Biochemist: This site poses a mixed problem: a helical surface crowded with acidic side chains, with basic ones scattered among them and an exposed phenylalanine in the middle. A binder needs positive charge for the acids, but not next to the target's own arginines and lysines, and it needs something flat and greasy for the ring. The target is the transcription elongation factor GreA from Candidatus Dojkabacteria, and the binder is a nanobody.

Target sequence: MNQDVILTKDGLEELKKELEERKETIREKIAQDIKRASEQGDLSENAAYRASMEEKEFNENRISDLEKLISRAVVEKVNKKDSKAGLGERVMVRRKSDGAKREYVLVGDNEADPSQYKISIDSPIGQSLHGRKVGDSVMVQMPNGEEEFEILEVK

Starting nanobody: EVQLVESGGGLVQPGGSLRLSCAASGYFFRYNAMGWYRQAPGKGREFVAAITPDGSTDYADSVKGRFTISRDNSKNTVYLQMNSLRAEDTAVYYCAASYRYFRRPFYWGQGTQVTVSS

Predicted complex (target, then binder):
């Protein structure tokens, strides 16, 4: 059963960059490693040759996996005219308890980076923000209890 | 088939140290970044540290100065030295392979439990 792989535009571009490098550069480097190792004579006892062949197998399997992922990829559209928080959008919020402002970027689980305020759309904060628009207030479950946020911007 | 195997987890007191190891069953480290991620109970996996094939490193802010990642490509092994451990470091720690430090790991180990408790 094939399932679509939902990605941001940046996420898809990263997969394509990896595929290109593995096909255009790494494959050739591994071929050169194999050639260099094969010049040592008895291949059945050649650890460098065996290691290079394992690197080849890994790289080719990764290439195949990347081709499958890219063929299934669906980039979630960002519709700025709707001004609704969605995948790939930046959402500015105000925490009502102290007025603090924060900017979150909604991403998929594989792209989450809390240190850069990139939160998974499936996280408690992400689920609360998804589909909201400027002016909405939302309640979010935080480690220290519930917090209320107001959506200030979606871009 | 490549398999990543973590070891070195355990129970340690606050302020203590642990060294995690990740050994790969196949030879592939030369062209991949390696990293450590962790998952505390009830949370998603989060980035801890990464090292590129040429030795460049990156760390989450929460562990900078306390944790050190290193790699030995000849042994196909990545290490995470964890010093000055705190209760909030308690998690299952995963070794992972990726194209970039913490973007889209495509190969994961089984994980090793680290518990920091007095």
């Amino acid at each position: 059963m094939n399932q679509d792989v939902i990605l941001t535009k940046d996420g898809l571009e990263e997969l394509k960059k990896e595929l290109e490098e593995r096909k255009e550069t790494i494959r050739e480097k591994i071929a050169q490693d194999i050639k260099r190792a094969s010049e040592q004579g008895d291949l059945s006892e050649n650890a460098a040759y065996r290691a290079s062949m394992e690197e080849k197998e890994f790289n080719e399997n990764r290439i195949s996996d990347l081709e499958k992922l890219i063929s299934r990829a669906v980039v979630e559209k960002v519709n700025k005219k709707d001004s609704k928080a969605g995948l790939g959008e930046r959402v500015m919020v105000r925490r009502k308890s102290d007025g603090a402002k924060r900017e979150y970027v909604l991403v998929g689980d594989n792209e989450a980076d809390p240190s850069q305020y990139k939160i998974s759309i499936d996280s408690p904060i992400g689920q609360s923000l998804h589909g909201r628009k400027v002016g909405d207030s939302v309640m979010v479950q935080m480690p220290n209890g519930e917090e209320e946020f107001e959506i200030l911007e979606v871009k | 088939e490549v398999q990543l195997v973590e070891s070195g987890g355990g129970l340690v007191q606050p302020g203590g140290s642990l060294r995690l190891s990740c050994a790969a069953s196949g030879y592939f480290f030369r062209y991949n970044a390696m990293g450590w991620y962790r998952q505390a109970p009830g949370k998603g996996r989060e980035f801890v540290a990464a090292i590129t094939p040429d030795g460049s490193t990156d760390y989450a802010d929460s562990v900078k100065g306390r944790f050190t990642i290193s790699r030995d490509n000849s042994k196909n092994t990545v290490y995470l030295q964890m010093n000055s451990l705190r209760a909030e470091d308690t998690a299952v720690y995963y070794c992972a392979a990726s194209y970039r430090y913490f973007r889209r790991p495509f190969y994961w180990g089984q994980g090793t439990q680290v518990t920091v408790s007095s």

Structural biologist: One caution first: the poses and the verdicts on binding all come out of a structure prediction model, and none has been checked at the bench. In the starting pose, CDR1 and CDR3 do most of the work. Binder R30 pairs with target D33 and E55, binder R104 pairs with E14 and E111, and binder F28, F106 and Y107 gather around target F58.

Biochemist: The first step puts R30S in CDR1 together with S98L+R104L+F106L in CDR3. How does it fare?

Structural biologist: It is much less likely to bind, by the model, so the starting design remains the template. R30 and R104 both held salt bridges to target acids, F106 lay on F58 and R62, and S98 had no steady contact. The variant gets no reliable placement, so its new contacts can't be read. A likely factor is lost charge, since neither serine nor leucine can pair with an acid.

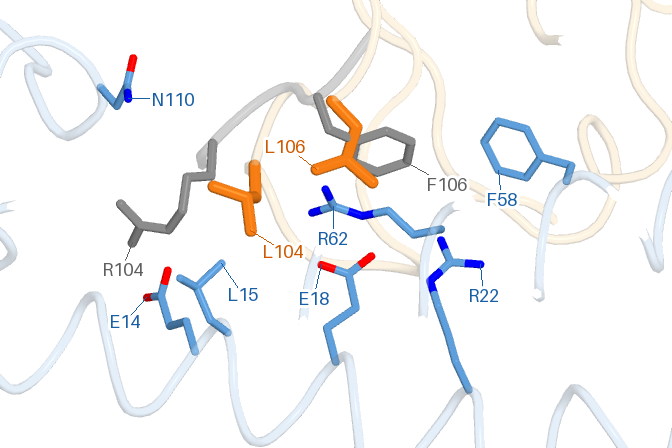
Close-up of R104L and F106L laid onto the earlier design's pose, near target E14, L15, F58 and R62, with the old side chains gray, the new ones orange and the target's residues blue. Only one of the repeated predictions is pictured each time, with dashes for its possible hydrogen bonds; some don't hold up in repeat predictions, and the text doesn't count them.

Biochemist: Next, F28G in CDR1 with R100Y+F102R+F106Y in CDR3.

Structural biologist: This one scores above the template and replaces it. The binder shifts on the target. R100 had no steady contact, whereas Y100 lies against E18, E21 and I26. F102 hardly met the target, whereas R102 forms a salt bridge with E18 and hydrogen-bonds to the backbone of E14, despite sitting close to R62, another positive charge. G28 and Y106 give up most of the contact their phenylalanines had, but Y27 moves onto F58. The gain probably owes something to R102 meeting an acid, though the four mutations can't be separated.

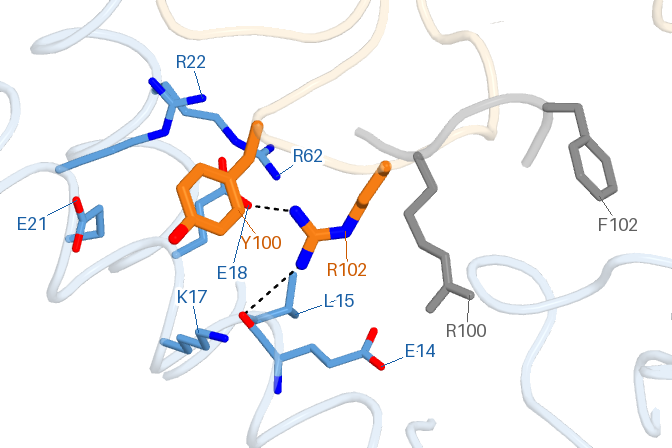
Close-up of R100Y and F102R, with the old binder laid onto the new pose, near target E14, E18, E21 and R62.

Biochemist: Now F29T+A33S, both in CDR1.

Structural biologist: Predicted binding is stronger again, and this becomes the template. The mutated positions don't show why. Residue 29 keeps its backbone hydrogen bond to E55, and residue 33 has no steady contact before or after. The new contacts are elsewhere: N32 hydrogen-bonds to E55, and framework residues S74 and N76 rest on A48 and A51.

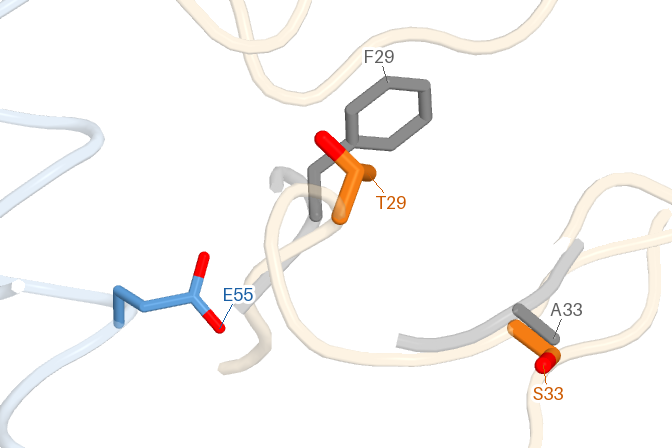
Close-up of F29T and A33S, with target E55.

Biochemist: Then G26Y+Y27W+R30Y in CDR1, plus Y107A in CDR3.

Structural biologist: Strongly disfavored by the calculation; the template stays. In the template, the backbone of G26 hydrogen-bonds to E54, Y27 and Y107 lie on F58, and R30 pairs with D33. The variant has no dependable pose. Alanine at 107 has no ring to offer F58, which may be part of the trouble.

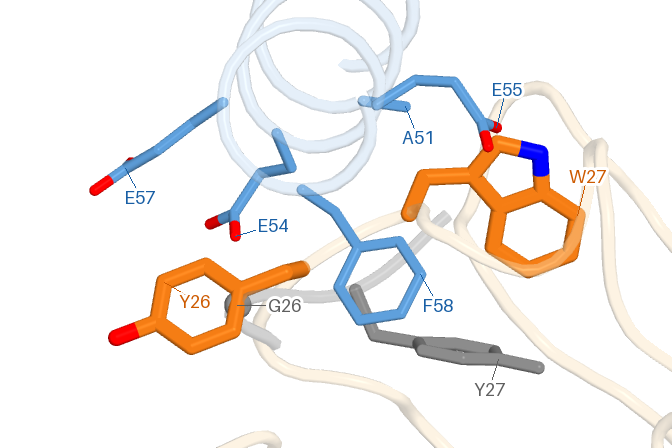
Close-up of G26Y and Y27W laid onto the earlier design's pose, near target A51, E54, E55 and F58.

Biochemist: What about Y27F in CDR1 with R104P in CDR3?

Structural biologist: It is predicted to bind far more weakly, and the template is kept. F27 still packs on F58. P104 still touches A112 and D113, where R104 lay, and adds E111. But the pose shifts, and N32 loses both its hydrogen bond to E55 and its place on F58. Proline also removes a positive charge beside D113, a plausible cost.

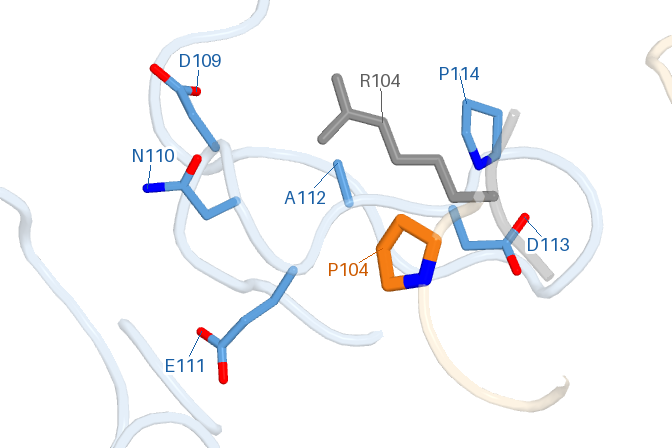
Close-up of R104P, near target E111, A112 and D113.

Biochemist: R30S again, this time with Y99P in CDR3.

Structural biologist: It falls far below the template, which is retained. The contacts change little: P99 still reaches F58 and R62, as Y99 did, and S30 keeps the backbone hydrogen bond to E55 while its side chain adds another. What goes is R30's salt bridge with D33, along with N32's hydrogen bond to E55. Losing the charge at 30 is a reasonable suspect, but Y99P may matter as well.

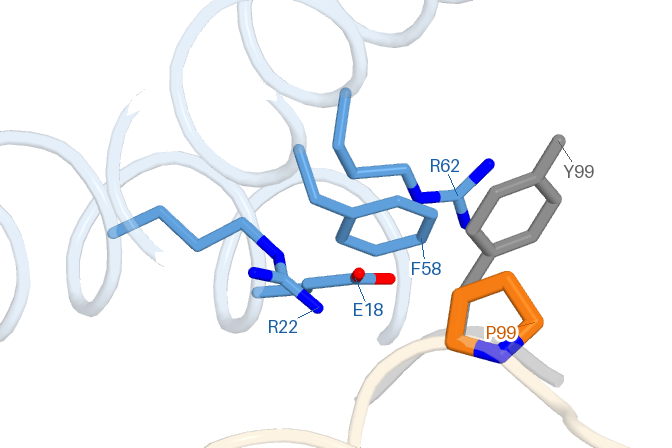
Close-up of Y99P, near target E18, R22, F58 and R62.

Biochemist: Y27R in CDR1 with R103N+R104N+Y106I in CDR3?

Structural biologist: Much less likely to bind, by the model, so the template doesn't change. Y27 lies on F58 and R104 on A112 and D113, while R103 and Y106 make only slight contact, with D113 and N110. No trustworthy pose emerges for the variant. Two positive charges disappear near D113, which may weaken the hold on that acidic loop.

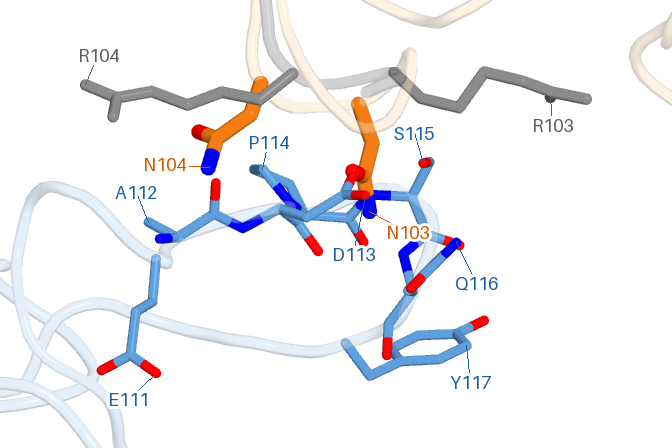
Close-up of R103N and R104N laid onto the earlier design's pose, near target E111, A112 and D113.

Biochemist: Now G26R+G28E+Y31F in CDR1, with Y107F in CDR3.

Structural biologist: The calculation disfavors it heavily, and the template carries on. Y31 is central in the template: it packs among I26, K29, I30 and E55 and hydrogen-bonds to D33. The model can't place the variant with any certainty. Phenylalanine keeps the ring at 31 but has no hydroxyl for D33, one probable loss among four mutations.

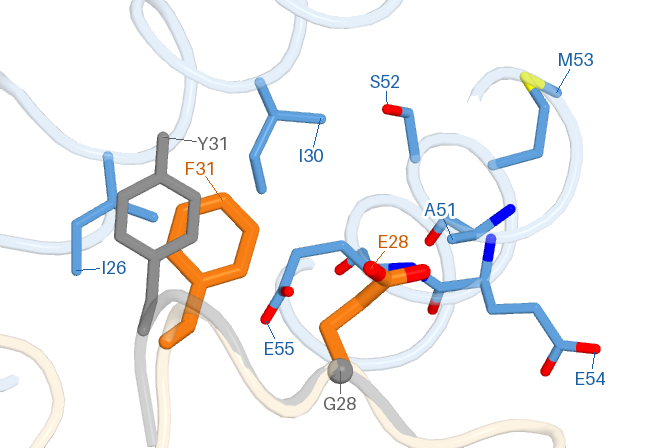
Close-up of Y31F and G28E laid onto the earlier design's pose, near target I26, I30, E54 and E55.

Biochemist: G28F+T29F in CDR1, with Y100R+R102G in CDR3.

Structural biologist: Predicted binding is far weaker, and the template stands. Three of these mutations restore starting residues; only G102 is new. Y100 was packed on E18, E21 and I26, and R102 sat near R62. The variant has no pose firm enough to interpret. The result agrees with the earlier gains, and the lost tyrosine surface at 100 may contribute.

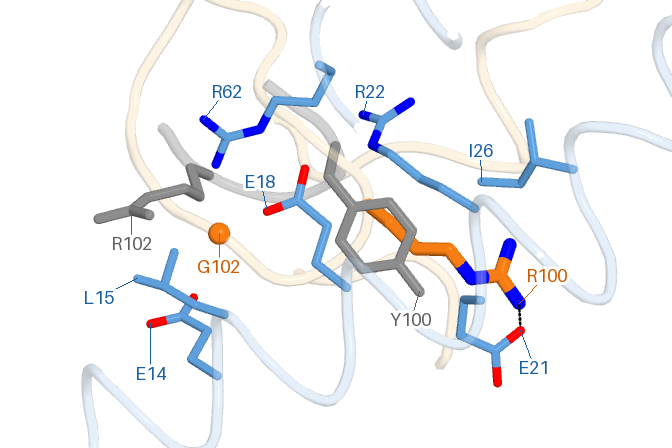
Close-up of Y100R and R102G, near target E14, E18, E21 and R62.

Biochemist: G26L in CDR1 and Y99R in CDR3?

Structural biologist: It scores far below the template, which is kept. G26 offers its backbone to E54, and Y99 lies on F58 and R62. The mutated binder isn't placed convincingly. An arginine at 99 would bring positive charge up to R62, so repulsion is a fair guess.

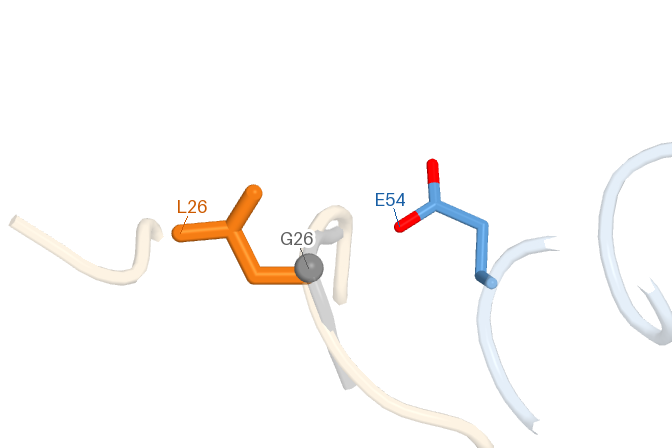
Close-up of G26L laid onto the earlier design's pose, near target E54.

Biochemist: Another pair within CDR1: G26I+Y31R.

Structural biologist: It is predicted to bind much more weakly, so the template remains. Position 31 again gives up its tyrosine, and again no clear pose results. Arginine might seem suited to D33 and E55, but it has no aromatic ring to lay against I26 and I30, which may be why it fares badly.

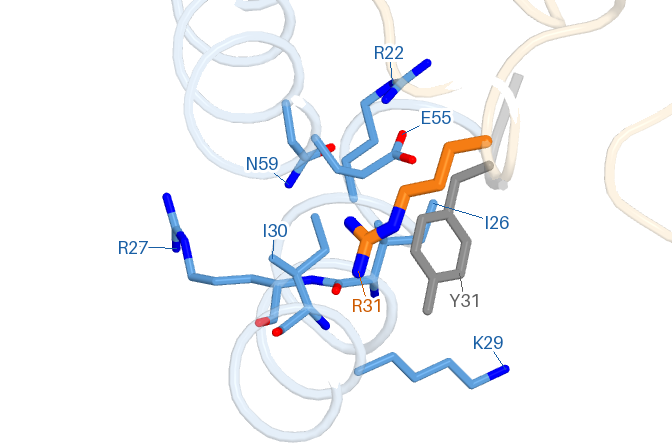
Close-up of Y31R laid onto the earlier design's pose, near target I26, K29, I30 and E55.

Biochemist: Four in CDR3 next: Y99W+Y100F+R103G+Y107L.

Structural biologist: Strongly disfavored by the calculation; no change of template. Y99 and Y107 both lean on F58, and Y100 on E18, E21 and I26. W99 and F100 are still aromatic, yet the variant finds no settled position. Leucine at 107 gives F58 no ring to stack with, a possible contributor that this combination can't isolate.

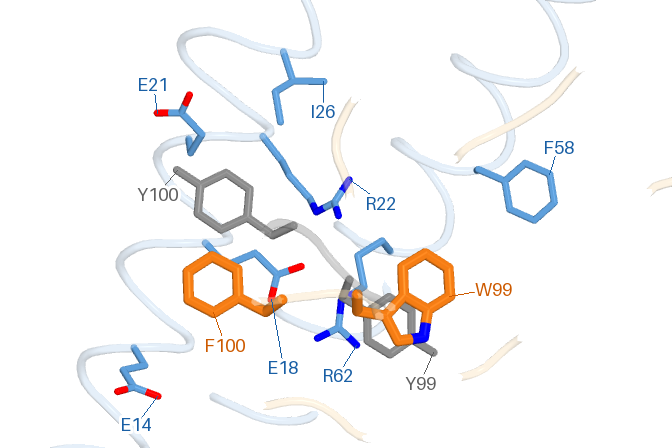
Close-up of Y99W and Y100F, near target E18, E21, F58 and R62.

Biochemist: G26Y in CDR1 with Y100N in CDR3?

Structural biologist: Much less likely to bind, by the model, and the template holds. Y26 keeps the backbone hydrogen bond to E54. At 100, the contact with E18, E21 and I26 shrinks to a light brush with E14. The pose moves too, and N32 comes off F58. Asparagine is probably too small to replace the tyrosine's surface.

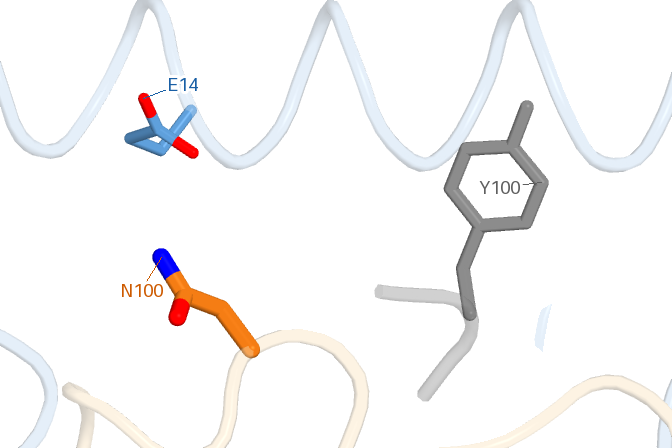
Close-up of Y100N, with the old binder laid onto the new pose, near target E14.

Biochemist: G28P+N32S, both in CDR1.

Structural biologist: Predicted binding drops sharply, and the template is unchanged. G28 touches the target only lightly, but N32 hydrogen-bonds to R22 and E55 and packs on F58. The model gives no dependable pose for the pair. Serine is shorter than asparagine and may not reach all three.

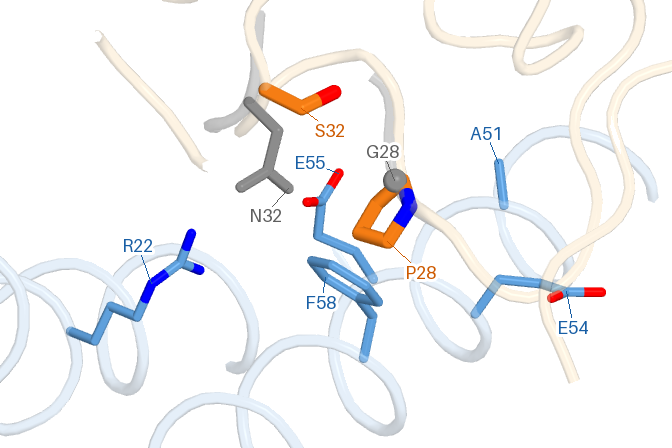
Close-up of G28P and N32S laid onto the earlier design's pose, near target R22, E54, E55 and F58.

Biochemist: R102F+R104E, both in CDR3.

Structural biologist: It lands far below the template, which stays in place. F102 has no steady contact, and E104 only grazes A112, D113 and P114, where R104 packed on the first two. An acid at 104 beside D113 sets like charges together, a likely penalty.

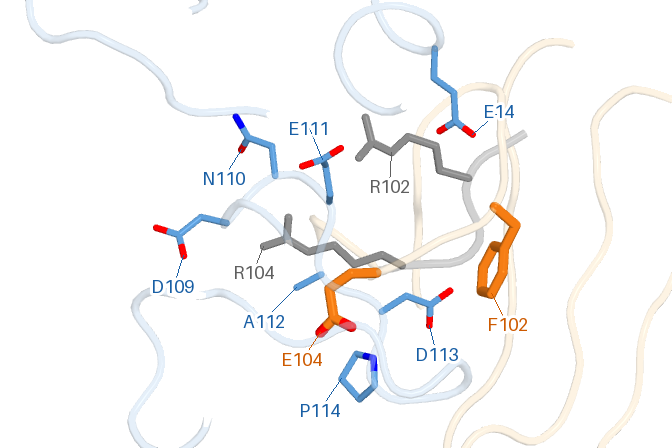
Close-up of R102F and R104E, near target E111, A112 and D113.

Biochemist: G28I+R30S in CDR1, with Y100R+R102F in CDR3.

Structural biologist: The calculation puts it well behind the template, which is kept. Both CDR3 mutations restore starting residues, while S30 gives up the charge that pairs with D33. No reliable pose appears, so the contacts show only what is at stake. The missing charge at 30 is one candidate cause.

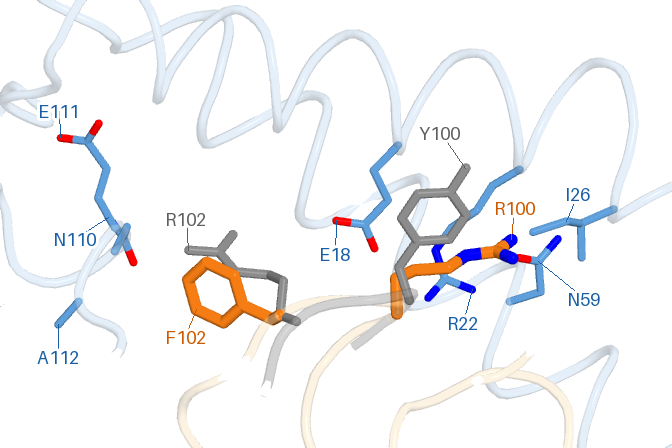
Close-up of Y100R and R102F laid onto the earlier design's pose, near target E18, I26 and R62.

Biochemist: And Y100M+Y107G in CDR3?

Structural biologist: It is predicted to bind far more weakly, so the template is not replaced. M100 keeps E18 but loses E21 and I26, and G107 has no steady contact where Y107 lay on F58. Y106 moves onto F58, but V2 leaves it and the backbone of G26 loses E54. Both mutations remove an aromatic ring, which probably hurts.

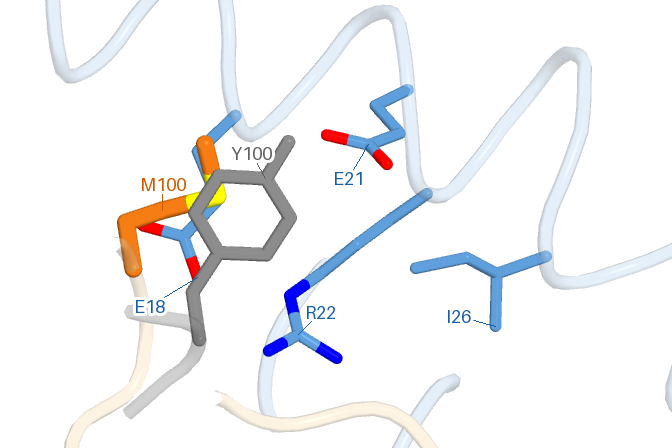
Close-up of Y100M, near target E18, E21, R22 and I26.

Biochemist: Which design stands at the end?

Structural biologist: The template from the F29T+A33S step. It differs from the start by F28G+F29T+A33S+R100Y+F102R+F106Y and scores far above it in the predictions.

Final design: EVQLVESGGGLVQPGGSLRLSCAASGYGTRYNSMGWYRQAPGKGREFVAAITPDGSTDYADSVKGRFTISRDNSKNTVYLQMNSLRAEDTAVYYCAASYYYRRRPYYWGQGTQVTVSS

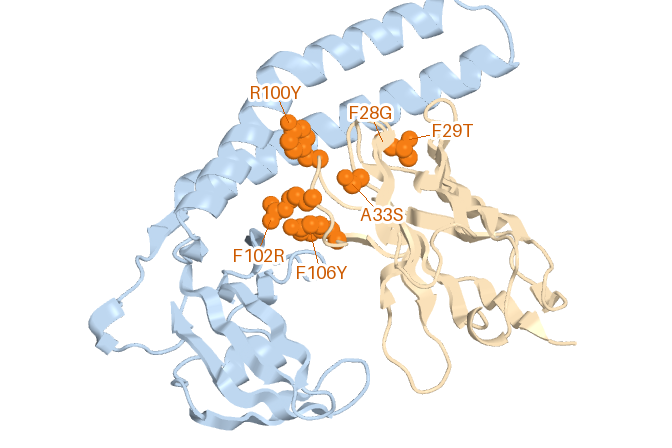
The whole final complex, with the target pale blue, the binder pale orange and the side chains that differ from the start shown as orange spheres.

Biochemist: So what does this target want from a binder?

Structural biologist: The predictions favor aromatic residues around target F58 and the neighboring helix. Binder Y27, Y99 and Y107 lie on F58, Y31 fits among I26, K29 and I30 while hydrogen-bonding to D33, and Y100 covers E18, E21 and I26. Every replacement tried at these tyrosines comes with a large predicted loss, even when the ring is kept, as in Y27F, Y31F and Y100F. Each had company, though, so none is proven to be the cause.

They also favor positive charge beside the acids: R30 for D33, and R104 next to D113. Serine or tyrosine at 30, and leucine, proline, asparagine or glutamate at 104, all appear in designs that fall far behind. R102 is less clear-cut. It arrives with a gain, but in the final pose its only notable neighbor is R62, a like charge.

N32 deserves protection, as it links R22, E55 and F58. Small residues seem to suit 26 and 28, where every bulkier choice sits in a losing combination, though again never alone. What to avoid, then, is arginine facing R62 from position 99, an acid facing D113, and trading the tyrosines for small or purely aliphatic side chains.